# Editing a nanobody against an ArsR family transcriptional regulator

The target was an ArsR family transcriptional regulator from Paracoccaceae.

Target sequence: MDRDQTAPPRPGARFDPGGTSEAAMQAASFLKALAHEGRLEILCQLIDGERSVTELEERLQMPQSKVSQLLMRLRAERIVEARRDGRNVLYRIERPEIAEVIAVLRRSFCQV

Starting nanobody (numbered sequentially, not by an antibody scheme): EVQLVESGGGLVQAGGSLRLSCVASGIGANLFPMAWYRQPPGNERDWVATIYNDKTRYADSVKGRFTVSRDNAKNTLYLQMNSLEPEDTATYYCWDIIRDIWGQGTLVTVSS

The two are predicted to dock like this:
């Protein structure tokens, strides 16, 4: 059914015409989630593959608890997701457009 | 060094289908993330689709008609193009986003 297609009556002040919008709030939240060195390092490891916590610990030389905490924040922001592969939990970037952004950042700040 | 070679372009009538291939060569070639772009005659390159792992994103103009996929064993990216329209006429390029490497392109001409 078509409930969502015609949900124009969203009166909330968060979507007012004063220059703020749900899209702008989502973009700002995304940028805030990226504004952390550790989270960016994790994302750079995920742009060319899925990785377990153990792999991220090794590649980034970070303790498991720190990696898990950073992943928890990225997962809460829907930037990464976890996928079960047998007994392993593999992390990956959730959306291709996010991977595009991270790839540009990695290319711009890492020599190719 | 990584190189990308597109193939599969040609002349096709409107309503027809065509599958493009982009073969990556070179040690360490990883098709994550990859994109398809197209350049219509006399115009700038337009984004068509992006793939990261099993996640895909498409330009509105091709949603439902085009499907991007890959075969990791062959280091090959595919673009399946169905219900082709004359407006799809363009040189199609694959792009390795991390390395900023483009293929030479393959021409698709859709006649009415």
């Amino acid at each position: 059914m078509d409930r969502d297609q015609t949900a124009p009556p969203r009166p909330g002040a968060r979507f007012d015409p004063g220059g703020t919008s749900e899209a702008a709030m989502q973009a700002a939240s995304f940028l805030k989630a990226l504004a952390h060195e550790g989270r960016l390092e994790i994302l750079c490891q995920l742009i060319d593959g899925e990785r377990s916590v153990t792999e991220l610990e090794e590649r980034l030389q970070m303790p498991q608890s720190k990696v898990s905490q950073l992943l928890m924040r990225l997962r809460a922001e829907r930037i990464v997701e976890a996928r079960r592969d047998g007994r392993n939990v593999l992390y990956r970037i959730e959306r291709p457009e996010i991977a595009e952004v991270i790839a540009v950042l990695r290319r711009s700040f890492c020599q190719v | 060094e990584v190189q990308l070679v597109e193939s599969g372009g040609g002349l096709v009538q409107a309503g027809g289908s065509l599958r493009l291939s982009c073969v990556a060569s070179g040690i360490g070639a990883n098709l994550f993330p990859m994109a398809w772009y197209r350049q219509p005659p006399g115009n700038e390159r337009d984004w068509v689709a992006t793939i990261y792992n099993d996640k895909t994103r498409y330009a509105d103009s091709v949603k439902g008609r085009f499907t991007v996929s890959r075969d990791n064993a062959k280091n090959t990216l595919y673009l399946q193009m169905n219900s082709l329209e004359p407006e799809d006429t363009a040189t199609y390029y694959c792009w390795d986003i991390i390395r900023d490497i483009w293929g030479q392109g393959t021409l698709v001409t859709v006649s009415s």

All structures and binding effects described here came from computation, and none was measured.

1. The edit D54E, in the binder's CDR2, left predicted binding about the same. Aspartate and glutamate each formed a salt bridge with target R92, so the extra methylene seemed to offer nothing to a charge already within reach. The starting design remained the baseline.

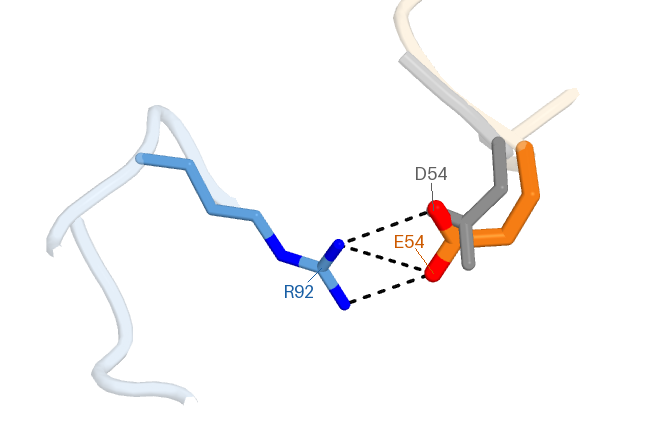
D54E beside target R92, with the old side chain in gray, the new one in orange and target residues in blue. These views use one predicted model apiece and draw its polar contacts as dashes; some don't hold up in repeat predictions, and the text doesn't count them.

2. N53Y, in CDR2, made little difference to predicted binding and was not kept. Asparagine had rested against target E50, whereas tyrosine covered G49, E50 and R92 and hydrogen-bonded to the E50 backbone. The pose shifted, however, and binder Y52 met target R95 but lost L46 and I47, while binder T50 stopped packing against target E100. Gains and losses may have cancelled.

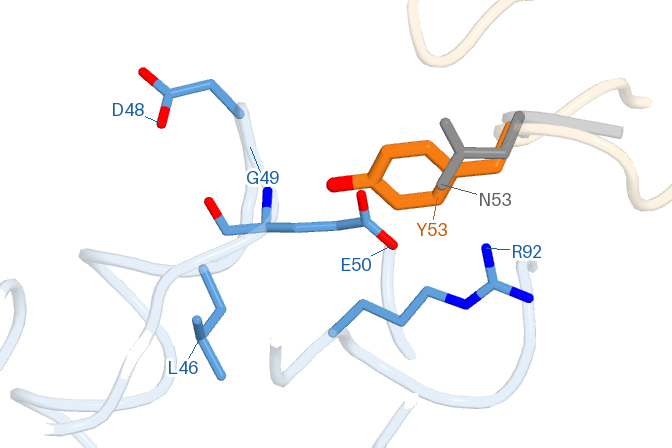
N53Y near target G49, E50 and R92, with the old binder laid onto the new pose.

3. R57K, in CDR2, was predicted to weaken binding. Arginine had lain against target P96 and E97 and formed salt bridges with both E97 and E100. The mutant could not be placed reliably, perhaps because lysine's single amine spans two carboxylates less readily than a broad guanidinium group.

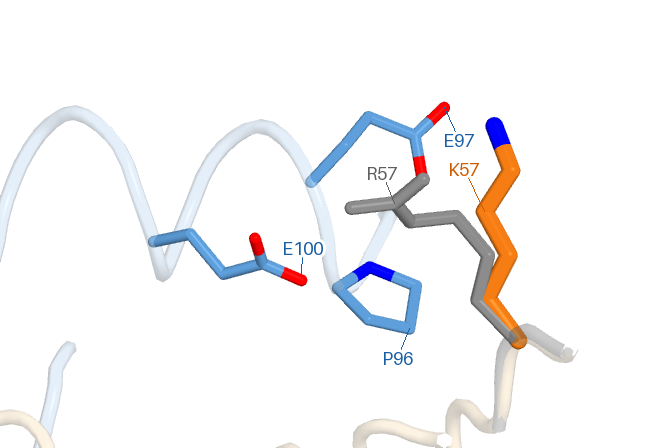
R57K laid onto the earlier pose, near target P96, E97 and E100.

4. With Y52F, in CDR2, the modelled interface deteriorated. Tyrosine had nestled among target L46, I47, I93 and A99, hydrogen-bonding to the backbones of L46 and I93. The mutant's pose was uncertain, but since phenylalanine lacks only the hydroxyl, those bonds probably mattered.

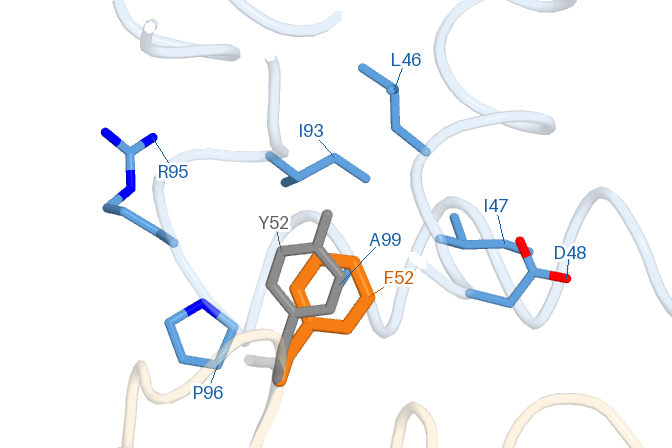
Y52F laid onto the earlier pose, near target L46, I47, I93 and A99.

5. Y52K weakened predicted binding. No dependable pose emerged. Lysine can donate hydrogen bonds, but a flexible, charged chain was presumably a poor substitute for the tyrosine ring among the target's largely nonpolar side chains.

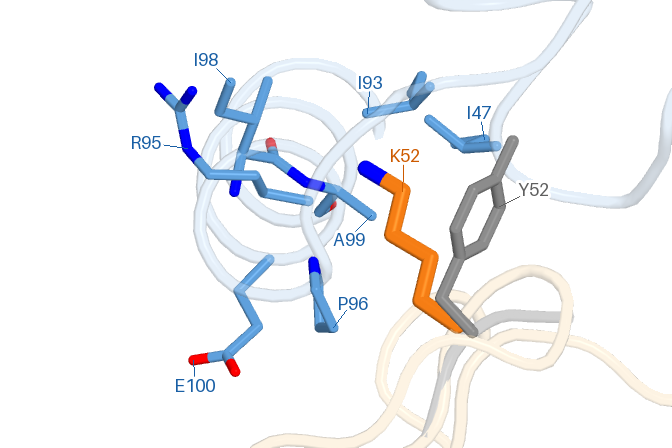
Y52K laid onto the earlier pose, near target I47, I93 and A99.

6. N53L was predicted to strengthen binding, and this mutant became the baseline. Leucine kept asparagine's contact with target E50 and added R92, both of which have aliphatic stems that can accept nonpolar packing. Tyrosine had also reached R92, so leucine's advantage may have been doing so without displacing the binder.

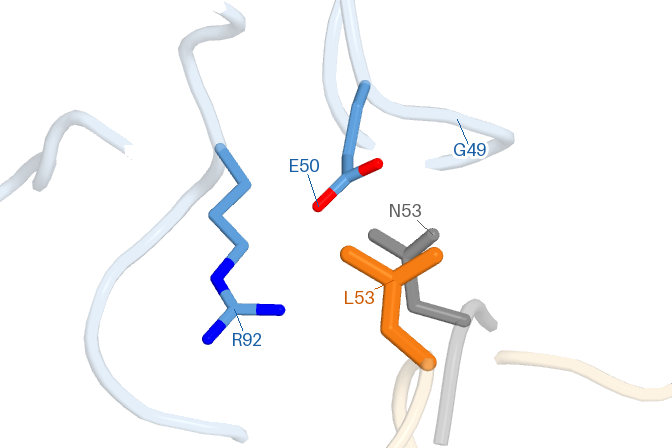
N53L beside target G49, E50 and R92.

7. P33L, in CDR1, improved the modelled interface and was carried forward with N53L. Proline had touched target I47, while leucine lay against A99 on a target helix. Elsewhere, binder L53 gained contact with target G49, and binder I98 with target D48. The longer nonpolar side chain may have seated the loops more snugly.

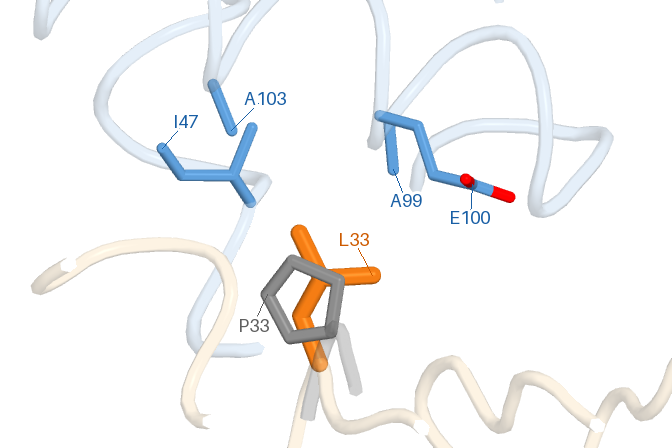
P33L among target I47, A99, E100 and A103.

8. F32Q, in CDR1, strengthened predicted binding and joined N53L and P33L in the baseline. Both side chains leaned on target D48, but in the mutant binder N30 gained a hydrogen bond to the D48 backbone. A polar amide plausibly suited this acidic loop better than a phenyl ring, and part of the benefit may have come indirectly through N30.

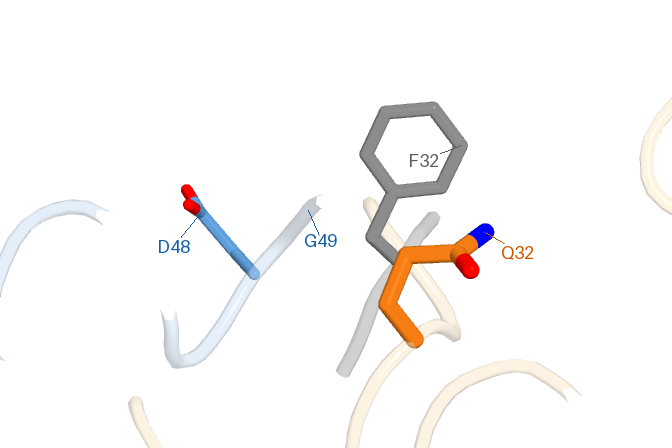
F32Q beside target D48 and G49.

9. Y52F, repeated on the updated baseline, was predicted to weaken binding greatly. The ring still met target I93, P96 and A99, but it lost I47 and the hydrogen bonds to the L46 and I93 backbones. Binder T50 also parted from target E100, and binder L53 from target G49. The hydroxyl therefore appeared to help position the surrounding stretch of CDR2.

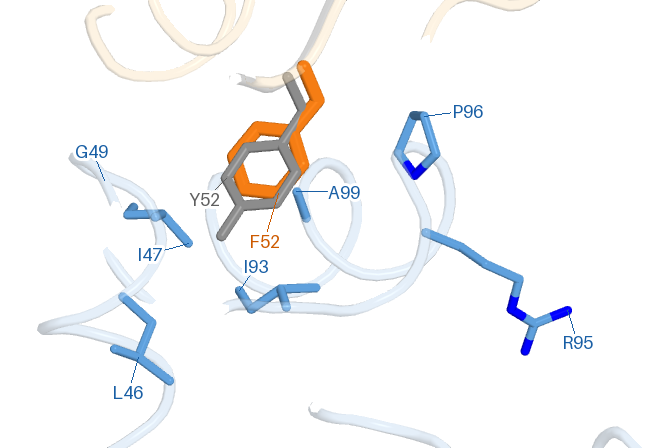
Y52F among target L46, I47, I93, P96 and A99.

10. I97D, in CDR3, left predicted binding essentially level and was not adopted. The backbone hydrogen bond to target R107 persisted, and aspartate added a salt bridge to that residue. However, isoleucine's packing against target E100 gave way to two negative charges close together, which probably offset the gain.

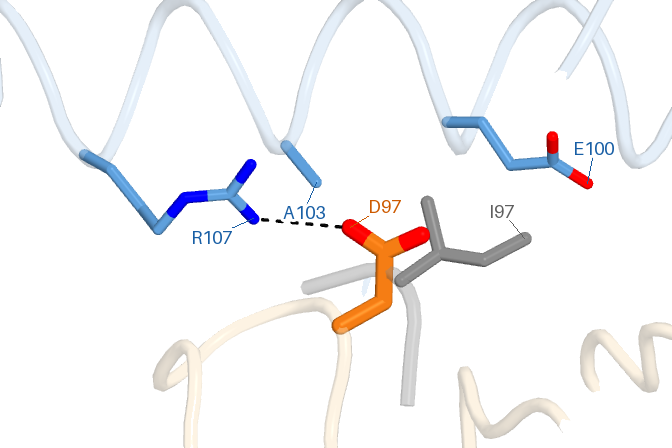
I97D near target E100, A103 and R107.

11. The modelled interface deteriorated with T50N, in CDR2. Asparagine still hydrogen-bonded to target E100 but lacked threonine's packing there, and binder R57 lost its salt bridge to the same glutamate. The compact, branched threonine may have held E100 where both binder residues could engage it.

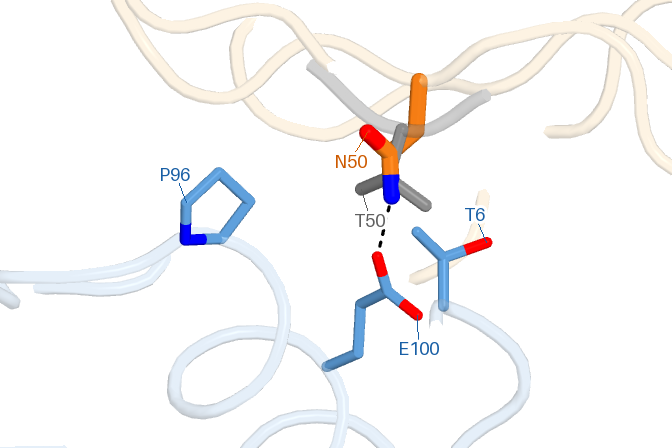
T50N near target T6, P96 and E100.

12. I98V, in CDR3, had no clear effect on predicted binding, and the baseline stood. Isoleucine had touched target I47 and D48, while the shorter valine reached only I47. The D48 contact thus seemed to contribute little at this position.

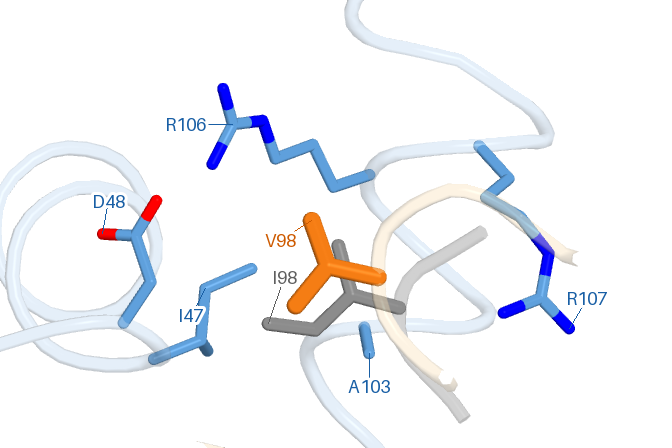
I98V near target I47, D48 and A103.

13. With D100I, in CDR3, predicted binding held steady, and the edit was not retained. Both residues lay against target R107. The salt bridge that aspartate made in the starting design was already absent from this baseline, which may explain why its charge was dispensable.

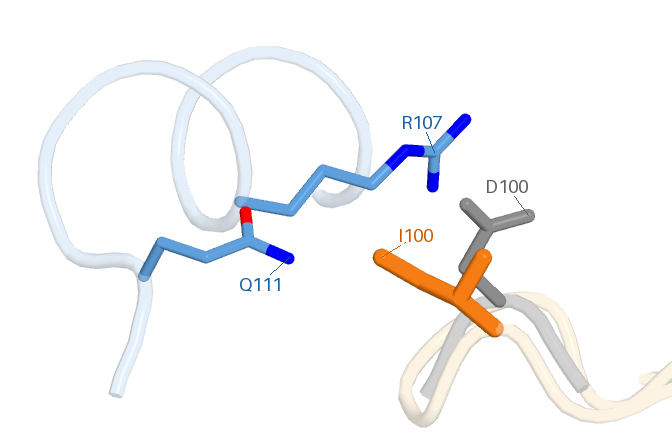
D100I beside target R107 and Q111.

14. I97E left the modelled interface about as good as the baseline, which stayed in place. Like isoleucine, glutamate rested against target E100 and kept the backbone hydrogen bond to target R107, and binder W95 gained contact with R107. As with aspartate, repulsion from E100 may have balanced any benefit.

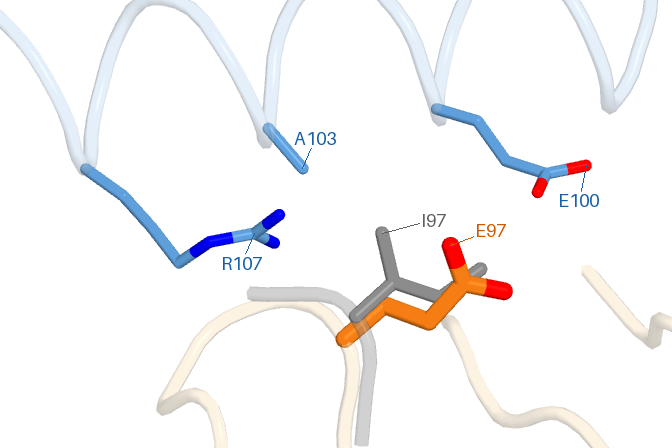
I97E near target E100, A103 and R107.

15. Y52L sharply weakened predicted binding. The mutant had no trustworthy placement on the target. Leucine offered neither the ring that had fitted among target I47, I93, P96 and A99 nor the hydroxyl that bonded to the backbone, suggesting that hydrophobicity alone was insufficient.

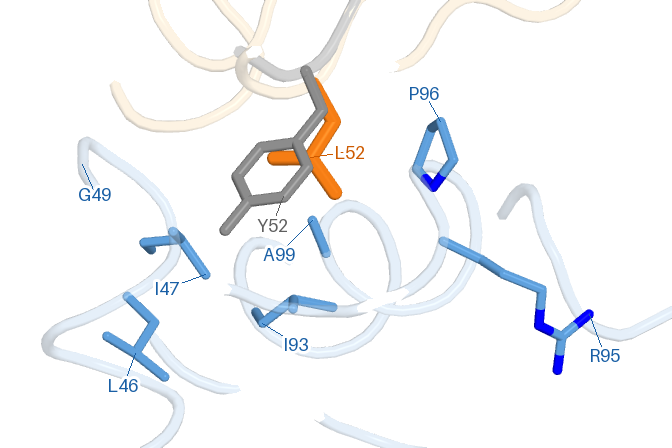
Y52L laid onto the earlier pose, near target L46, I47, I93, P96 and A99.

16. K55G, in CDR2, made the modelled interface deteriorate severely. Despite sitting near the like charge of target R92, lysine had formed a salt bridge with E81, hydrogen-bonded to the E94 backbone and stretched along E94 and P96. The mutant's position could not be resolved with confidence. Removing the side chain probably cost these interactions and may also have loosened the loop.

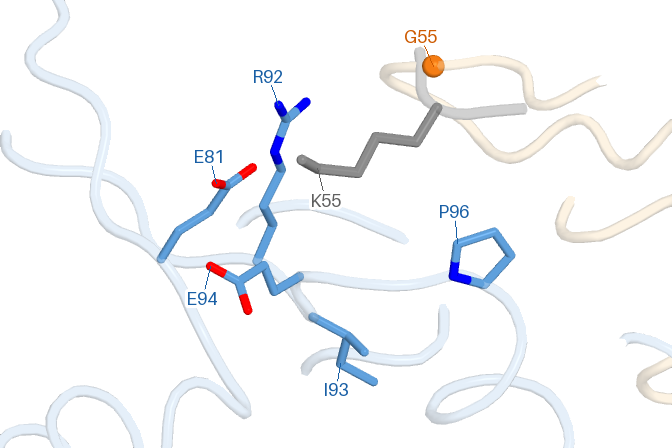
K55G near target E81, R92, E94 and P96.

17. R57Y was predicted to weaken binding. Tyrosine preserved the packing against target P96 and E97, but offered only a hydrogen bond to E100 in place of the salt bridges to E97 and E100. Taken with R57K, this suggested that the acidic patch favored both arginine's charge and its shape.

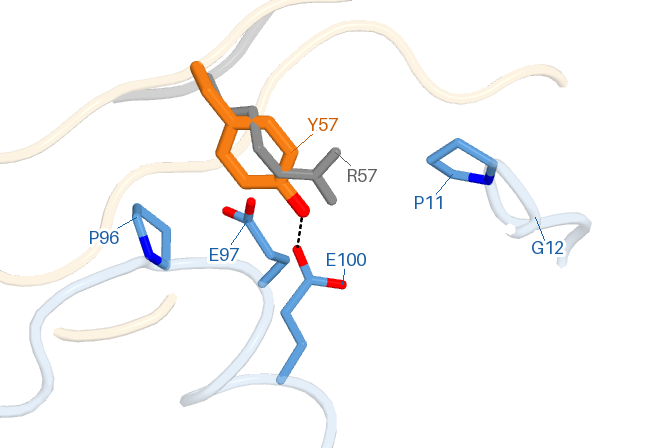
R57Y near target P96, E97 and E100.

18. L33E brought a large drop in predicted binding. Leucine had been lying against target A99 and E100, and no convincing pose was found for glutamate. The edit probably traded nonpolar packing for a carboxylate repelled by E100.

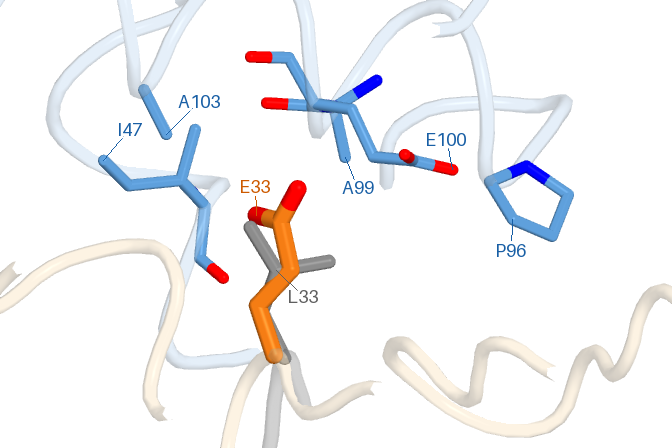
L33E laid onto the earlier pose, near target I47, A99 and E100.

19. D54E, made this time on the updated baseline, again left predicted binding unchanged and was not kept. Either acid paired with target R92, so that salt bridge appeared to tolerate both lengths even after the neighboring N53L edit.

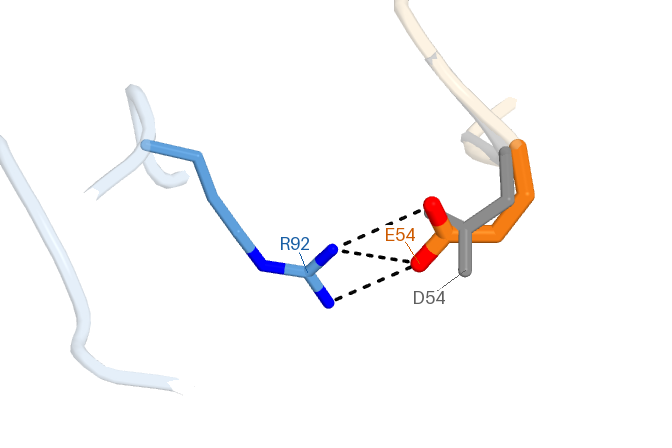
D54E beside target R92.

The best design overall was mutant 8, carrying F32Q, P33L and N53L. It was predicted to bind far more strongly than the starting nanobody, and its interface was modelled with confidence.

Final sequence: EVQLVESGGGLVQAGGSLRLSCVASGIGANLQLMAWYRQPPGNERDWVATIYLDKTRYADSVKGRFTVSRDNAKNTLYLQMNSLEPEDTATYYCWDIIRDIWGQGTLVTVSS

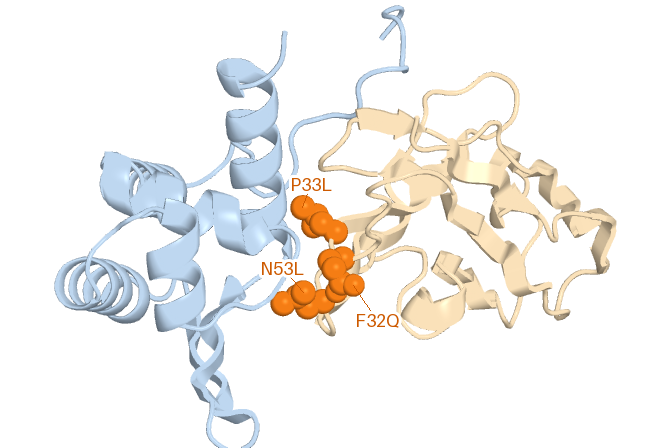
The whole final complex, with the target in pale blue, the binder in pale orange and the side chains changed by F32Q, P33L and N53L as orange spheres.

Against this target, the predictions favored a binder anchored through CDR2. Binder position 52 called for tyrosine, with its ring among nonpolar residues and its hydroxyl available to the backbones of target L46 and I93. Around it, the preferred binder residues were lysine at 55 facing target E81, arginine at 57 spanning target E97 and E100, and threonine at 50 against E100. The predicted gains came from leucine at binder positions 53 and 33, packing against target E50 and R92 and against the A99 helix respectively, and from glutamine at 32 beside target D48.

Either acid served at binder position 54, and CDR3 positions 97, 98 and 100 accepted the edits tried without benefit. The predictions argued against replacing binder Y52, even with phenylalanine, stripping the side chain from K55, exchanging R57 for lysine or tyrosine, putting asparagine at 50, or placing a negative charge at 33 next to target E100.